Design review of a nanobody against an anti-sigma factor antagonist

The target is an anti-sigma factor antagonist: MSFNTEERYNCVIIEFKGNVMGGPDAIELNTTLHELIDSGKKNVVVDLARVKFMNSSGLGMLIGGLTTMRNAGGDLRIANAADKIESLLIITKLITVFEHFRSLDEAVASFEKQ

The starting nanobody, numbered sequentially like the target, is: QVQLQESGGGLVQPGGSLRLSCAASGFISSEAISYWVRQAPEKGLEWVSTILNGDGLTYYKESVKGRFTVSRDNAKNTLYLQMNSLKPEDAAQYYCATVNFPDSEDYRNYRGQGTQVTVSS

A model of the two together, with the target as the first chain:
Amino acid sequence: MSFNTEERYNCVIIEFKGNVMGGPDAIELNTTLHELIDSGKKNVVVDLARVKFMNSSGLGMLIGGLTTMRNAGGDLRIANAADKIESLLIITKLITVFEHFRSLDEAVASFEKQ
Amino acid sequence: QVQLQESGGGLVQPGGSLRLSCAASGFISSEAISYWVRQAPEKGLEWVSTILNGDGLTYYKESVKGRFTVSRDNAKNTLYLQMNSLKPEDAAQYYCATVNFPDSEDYRNYRGQGTQVTVSS
């Protein structure tokens, strides 16, 4: 799994490409999030538009990122989850852990109303 | 192809403890997501707890947090719910469930038949 970052006015977008399954990718994400925090960037949107599959380690990686950003006084929000990914979150009741949005624009805008 | 069988329910006094078990027949991925739900008479299904098998992270309904512990023994293919300090409002049919990942492109949700927990003084 790889991801790109894109800076917006008051958040950073992390776009995941491919499946979200944890492992070495969790270390890379954690490093990136701490670097953002160190540079004063505490709000993140994770764009899941290109994510087709996620397992429990992948979900744990995202929740770990959420915890990291909230401990720093910011947040991690998710956008563009495919129906399969959203259903997984609903079934396991973990949908309520995140602020989630149908579109990237809505997720970015959610930080502007703070 | 996966079947889940709960056990360990029964009658207990308020303040007592029970340990529920959920044995799986068939393959359960080490990356599965397992959870407990319950249903009291005249109520819908109520989520109780979730465990992420991959990293062992656990989540609880607020009213059971600190009293219930979900865990999993991967070698025995068994999910557990330790219930302490039981209250009358915890009385319900308890179901275990698992979202299994037989491959990296699909998942399937399984739920057992349930086991009854009764709390009475």
């Amino acid at each position: 799994m790889s991801f790109n970052t894109e800076e917006r006015y008051n958040c950073v977008i992390i776009e995941f490409k491919g499946n979200v399954m944890g492992g070495p990718d969790a270390i890379e994400l954690n490093t990136t999030l701490h670097e953002l925090i160190d540079s004063g960037k505490k709000n993140v949107v994770v764009d899941l538009a290109r994510v087709k599959f996620m397992n429990s380690s992948g979900l744990g990686m995202l929740i770990g990122g959420l915890t990291t950003m909230r401990n720093a006084g910011g947040d991690l929000r998710i956008a563009n989850a495919a129906d399969k990914i959203e259903s997984l979150l609903i079934i396991t009741k973990l949908i309520t852990v995140f602020e989630h949005f149908r579109s990237l624009d809505e997720a970015v805008a959610s930080f502007e109303k703070q | 192809q996966v079947q889940l069988q709960e056990s360990g329910g029964g009658l207990v006094q308020p303040g007592g403890s029970l340990r529920l078990s959920c044995a799986a027949s068939g393959f359960i991925s080490s990356e599965a997501i397992s959870y407990w739900v319950r249903q009291a008479p005249e109520k819908g299904l109520e989520w109780v707890s979730t465990i992420l098998n991959g990293d062992g992270l656990t989540y609880y309904k607020e009213s059971v947090k600190g009293r219930f512990t979900v865990s999993r023994d991967n070698a025995k293919n068994t999910l557990y719910l330790q219930m302490n300090s039981l209250k009358p409002e915890d009385a319900a049919q308890y179901y275990c469930a698992t979202v299994n990942f037989p491959d990296s492109e699909d998942y399937r949700n399984y739920r057992g038949q349930g086991t009854q927990v009764t709390v009475s003084s």

All structures here are computed models, and the binding outcomes are predictions drawn from them, not measurements.

The first variant makes the swap I33T in CDR1, where Ile33 rests against the target's Ser56, Leu88 and Thr92. With this swap, binding is likely to be far poorer. The model cannot place the variant with confidence, so there are no new contacts to read. A smaller, polar side chain probably fills this partly hydrophobic spot badly. The starting design remains the baseline.

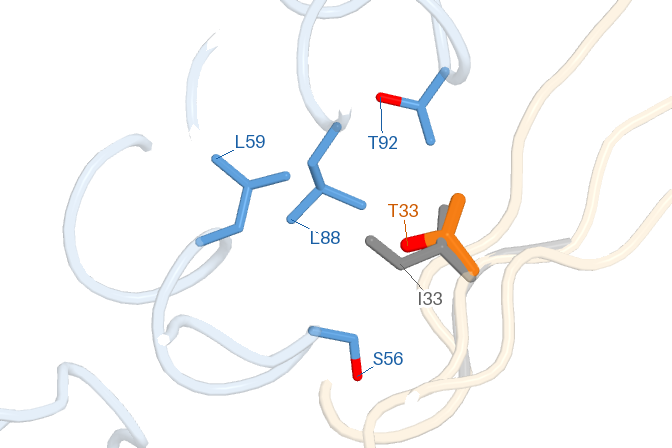
I33T laid onto the earlier pose, with the old side chain gray, the new one orange, and target Ser56, Leu59, Leu88 and Thr92 blue. Here and below, any dashes link polar atoms that lie close in one sampled model; the text goes by what most predictions agree on, which may be fewer bonds.

L52Q replaces a CDR2 leucine that lies against the target's Ser56 and Leu59. Predicted engagement of the target wanes sharply, and the leucine stays. Again no reliable binding arrangement emerges. A plausible reason is that glutamine's amide is costly to bury against a leucine.

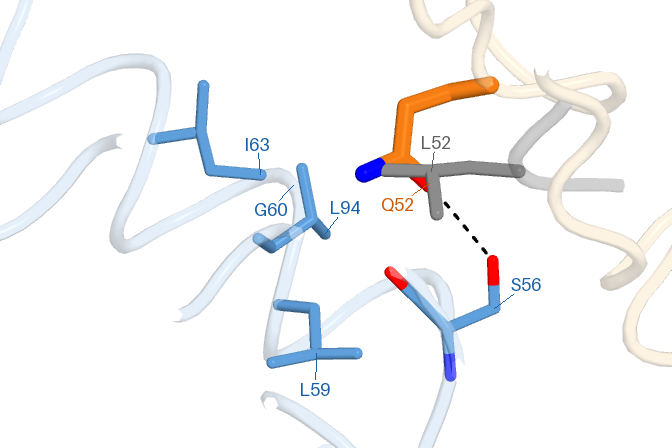
L52Q with target Ser56, Leu59, Gly60, Ile63 and Leu94.

Y59M changes the CDR2 tyrosine that touches the target's Ile63 and Leu94. This variant's modelled binding is on par with the baseline's, and it is not kept. Methionine meets the same two residues, apparently an adequate hydrophobic substitute. Elsewhere, binder Tyr107 gains a hydrogen bond to the backbone of target Leu88, while binder Thr50 loses its bond to that of target Thr92.

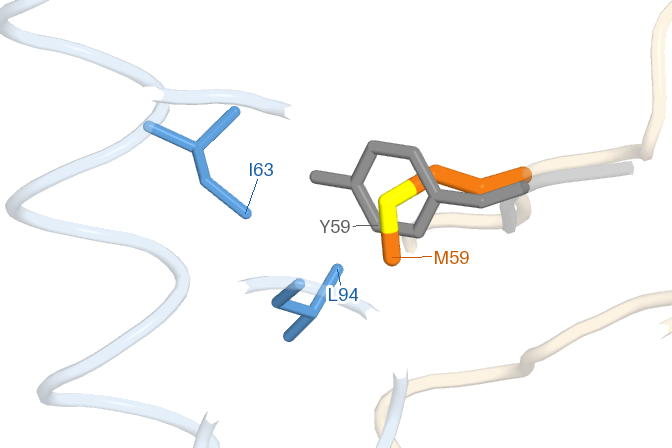
Y59M with target Ile63 and Leu94.

S104A removes the hydroxyl from a CDR3 serine that sits against the target's Phe53. The target is expected to find this binder an essentially unchanged partner, so serine stays. Ala104 only grazes target Asn19 and Phe53, and binder Asn109 picks up a contact with target Ile91. The hydroxyl seems to contribute little.

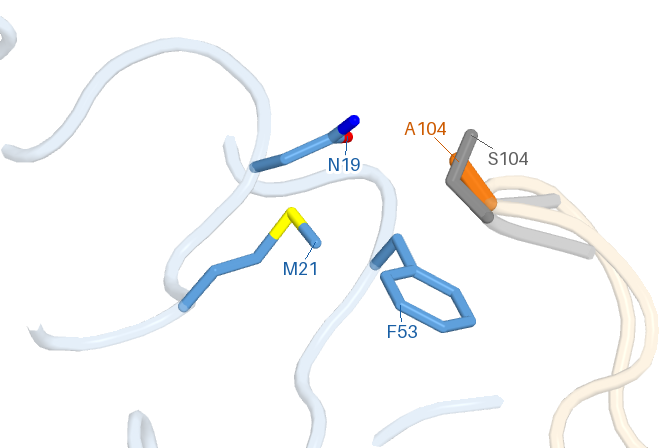
S104A with target Asn19, Met21 and Phe53.

D106T alters a CDR3 aspartate in marginal contact with the target's Phe53 and Lys84. As a result, predicted affinity is neither gained nor lost, and the baseline stands. Threonine brushes the same pair just as lightly, suggesting that the charge matters little in this design.

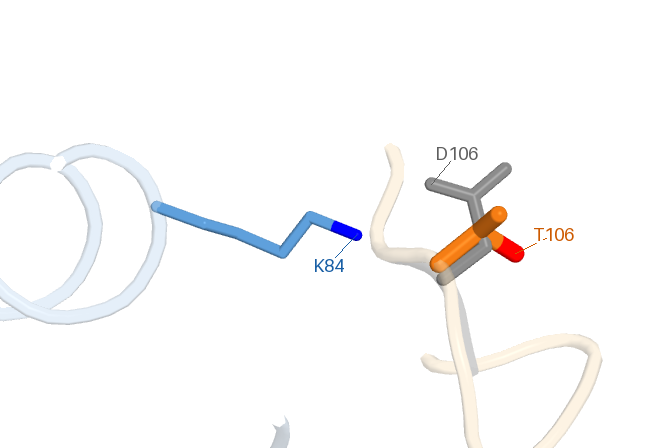
D106T with target Lys84.

Y59F takes the hydroxyl off binder Tyr59, the residue lying against the target's Ile63 and Leu94. It would seem that this leaves computed affinity higher, and the variant becomes the baseline. Phe59 keeps both contacts and also reaches target Val97, while binder Tyr35 now touches target Thr92. Since methionine only matched tyrosine, this hydrophobic patch may prefer a ring with no polar tip.

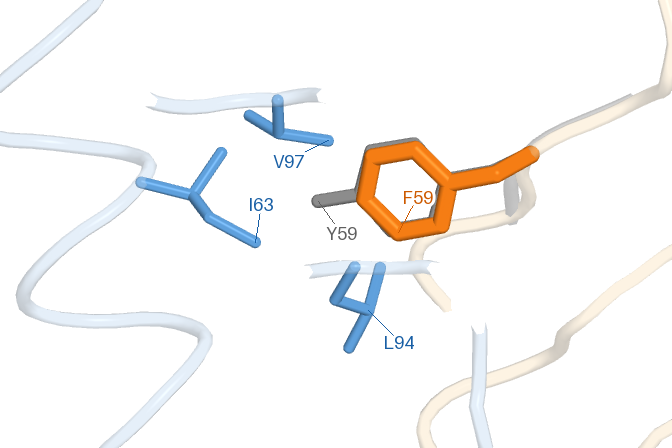
Y59F with target Ile63, Leu94 and Val97.

A32S adds a hydroxyl to a CDR1 alanine that only skims the target's Ser56. With this swap, binding is likely to be better, and Ser32 joins Phe59 in the baseline. The serine still makes scant contact with Ser56, and binder Tyr35 loses its touch on target Thr92. The contacts do not explain the gain.

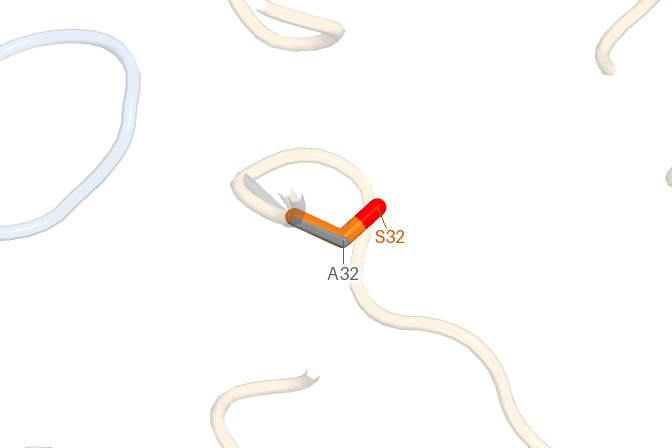
A32S, with no target residue close enough to be drawn.

E31A shortens Glu31 in CDR1. This glutamate leans on the target's Asn55, shares a backbone-to-backbone hydrogen bond with Ser56, and hydrogen-bonds to both the backbone and side chain of Ser57. Modelled engagement weakens, and the swap is dropped. Ala31 holds on to Asn55 and Ser56 but loses both bonds to Ser57. Binder Ser32 gains a backbone bond to target Ser56 as binder Asn53 loses one. The target's two serines begin a helix, where exposed backbone NH groups suit a carboxylate, so glutamate probably acts as a cap.

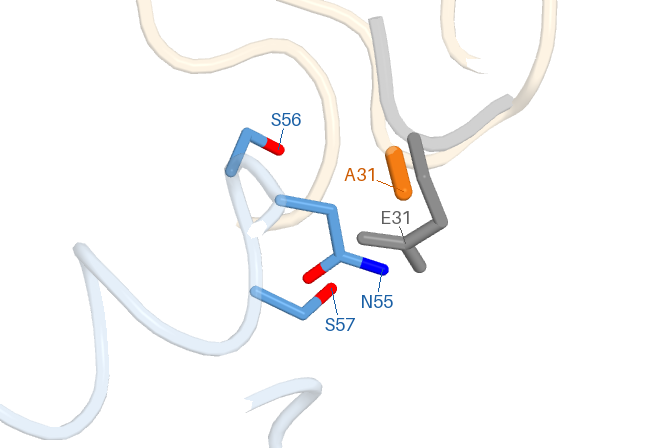
E31A with target Asn55, Ser56 and Ser57.

T50Q lengthens a CDR2 threonine that hydrogen-bonds to the backbone of the target's Thr92 and touches its Leu94. This variant's predicted binding is far weaker than the baseline's, so threonine stays. Gln50 still bonds to that backbone and presses against Thr92, but the Leu94 contact goes, and binder Val99 parts from target Leu88. The longer side chain may keep the bond at the expense of the surrounding fit.

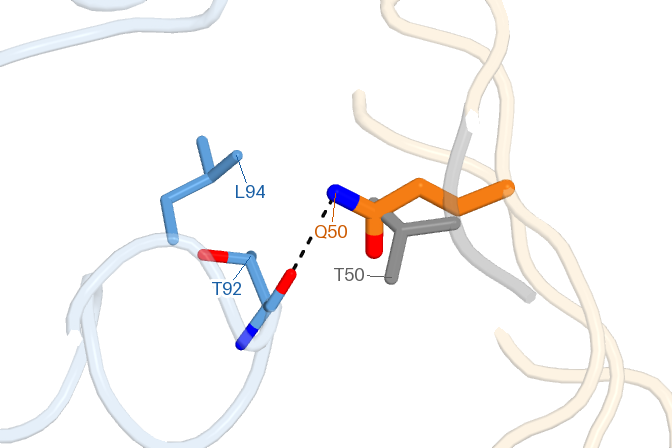
T50Q with target Thr92 and Leu94.

Y35I replaces the CDR1 tyrosine resting on the target's Ile91. The target is predicted to find this variant a looser partner, and it is set aside. Ile35 touches both Ile91 and Thr92, so the contacts alone do not account for the loss. Perhaps a broad ring covers this helix surface better than a branched chain.

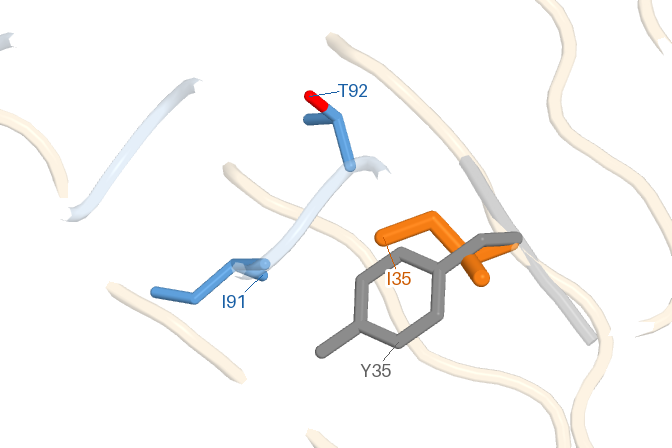
Y35I with target Ile91 and Thr92.

E31T puts a short polar residue in place of the glutamate that engages the target's Asn55, Ser56 and Ser57. As a result, much predicted affinity is lost, and Glu31 stays. Like alanine, threonine keeps Asn55 and Ser56 but makes no bond to Ser57, and a backbone bond to Ser56 again shifts from binder Asn53 to Ser32. A hydroxyl apparently cannot replace the carboxylate, though the contacts do not show why the loss exceeds alanine's.

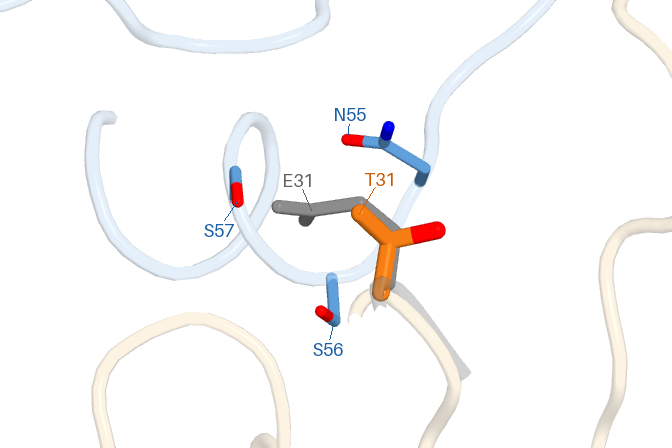
E31T with target Asn55, Ser56 and Ser57.

S104E puts a longer, acidic side chain where binder Ser104 meets the target's Phe53. This would seem to leave computed affinity where it was, and the baseline holds. Glu104 reaches target Met21 as well as Phe53, but the added contact may be too peripheral to matter.

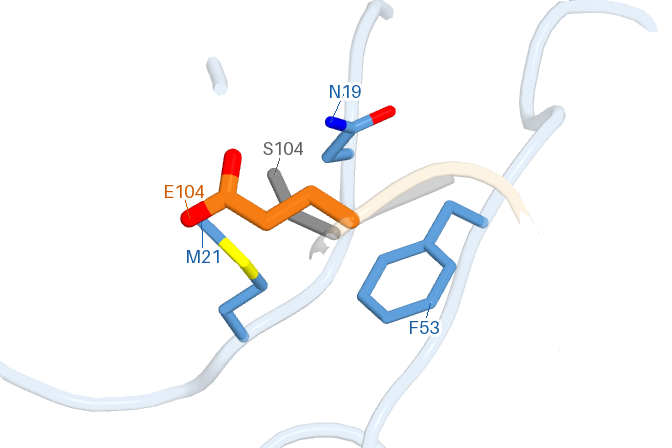
S104E with target Asn19, Met21 and Phe53.

E31R reverses the charge of the glutamate that touches the target's Asn55 and bonds to its Ser56 and Ser57. If this swap is made, binding is likely to be far poorer, so it is not carried forward. Arg31 retains only the backbone bond with Ser56. Binder Asn53 also loses its bond to Ser56, and binder Ser104 leaves target Phe53. A bulky cation is probably ill suited to the partly positive start of a helix.

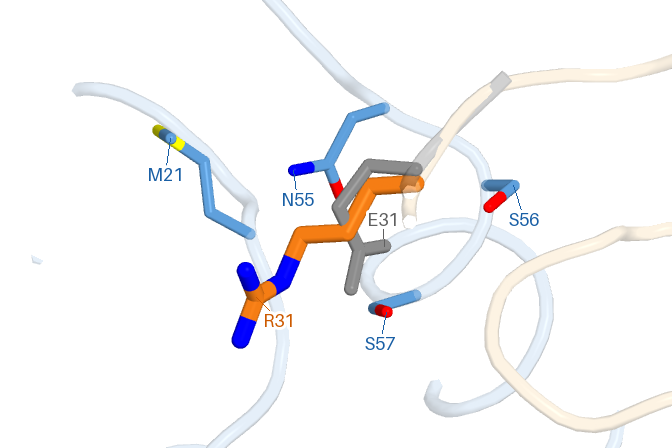
E31R with target Met21, Asn55, Ser56 and Ser57.

S104F tries an aromatic ring in place of the serine beside the target's Phe53. Predicted engagement persists about unchanged, and serine is retained. Phe104 lies against target Met21 and Phe53, as glutamate did. With small, acidic and aromatic replacements faring alike, this position appears to have little influence.

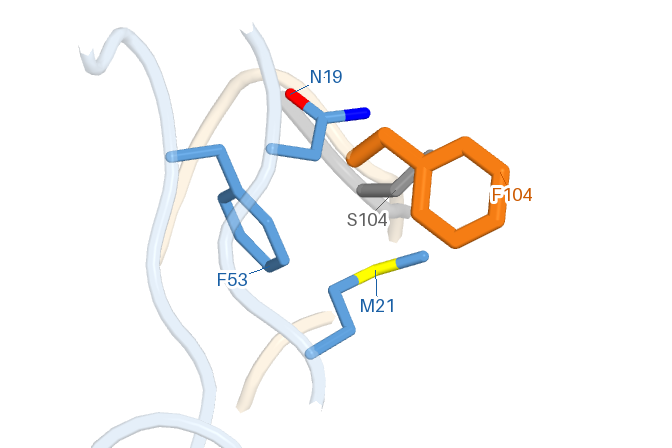
S104F with target Asn19, Met21 and Phe53.

T50L puts a hydrophobic residue in place of the threonine that bonds to the target's Thr92 backbone and touches its Leu94. This variant's modelled binding is weaker than the baseline's, and it is dropped. Leu50 contacts both residues but cannot form the side-chain hydrogen bond. Taken with glutamine, this suggests that the site wants the bond and a compact fit together.

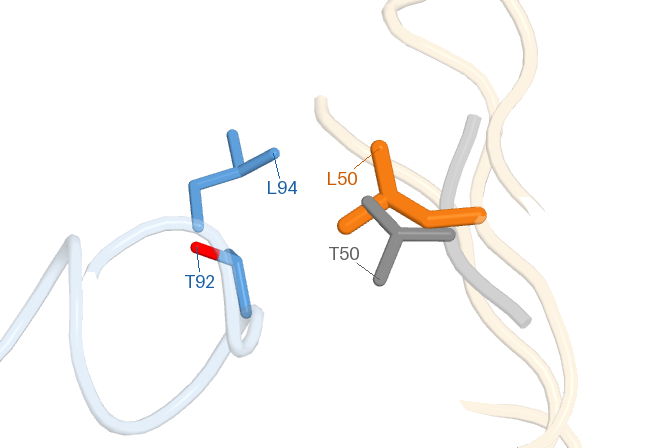
T50L with target Thr92 and Leu94.

G54P replaces a CDR2 glycine whose backbone hydrogen-bonds to the target's Ser56. The swap would seem to leave predicted affinity higher, and it is kept. Pro54 gives up that bond and only brushes target Ser57. Around target Ser56, binder Glu31 trades its backbone-to-backbone bond for one from its side chain, Ser32 gains a backbone bond, and Phe101 comes into contact. Binder Ser104 leaves target Phe53. Proline may stiffen the loop in a shape that helps its neighbours settle on the helix start.

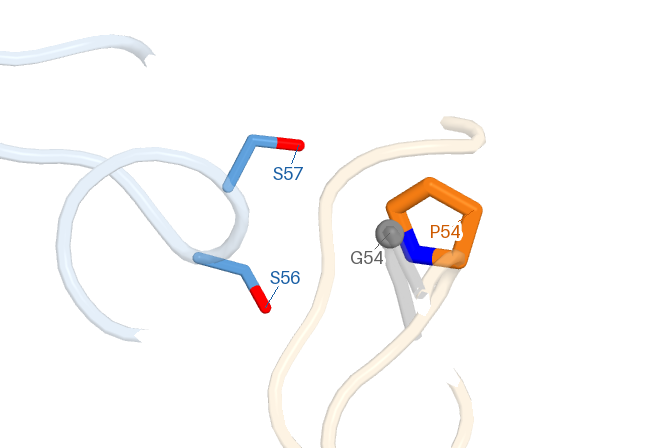
G54P with target Ser56 and Ser57.

The best design carries A32S, G54P and Y59F, has a confidently modelled interface, and is predicted to bind far better than the start: QVQLQESGGGLVQPGGSLRLSCAASGFISSESISYWVRQAPEKGLEWVSTILNPDGLTFYKESVKGRFTVSRDNAKNTLYLQMNSLKPEDAAQYYCATVNFPDSEDYRNYRGQGTQVTVSS

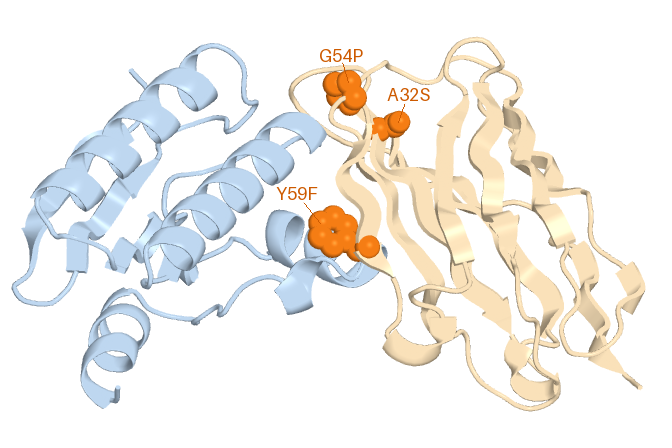
The final complex, with the target pale blue, the binder pale orange, and the side chains changed by A32S, G54P and Y59F as orange spheres.

The predictions favor a binder that pairs a polar anchor with hydrophobic cover of the target's helices. The anchor is binder Glu31, bonding to target Ser56 and Ser57. The cover comes from binder Ile33 against target Ser56 and Thr92, Tyr35 against Ile91 and Thr92, Leu52 against Leu59 and Leu94, and Phe59 against Ile63, Leu94 and Val97. Amid these, binder position 50 is best served by a compact hydrogen-bond donor, threonine, facing the backbone of target Thr92. Ser32 and Pro54 are also favored in the binder, possibly through loop shape.

In CDR3, Val99, Phe101 and Tyr107 gather around target Leu88, but none was varied. Position 104 is tolerant, and so was 106 when tested, although Asp106 forms a salt bridge with target Lys84 in the final model. The predictions argue against short or positive residues at binder position 31, polar replacements at 33 and 52, longer side chains at 50, and trading the ring at 35 for a branched chain.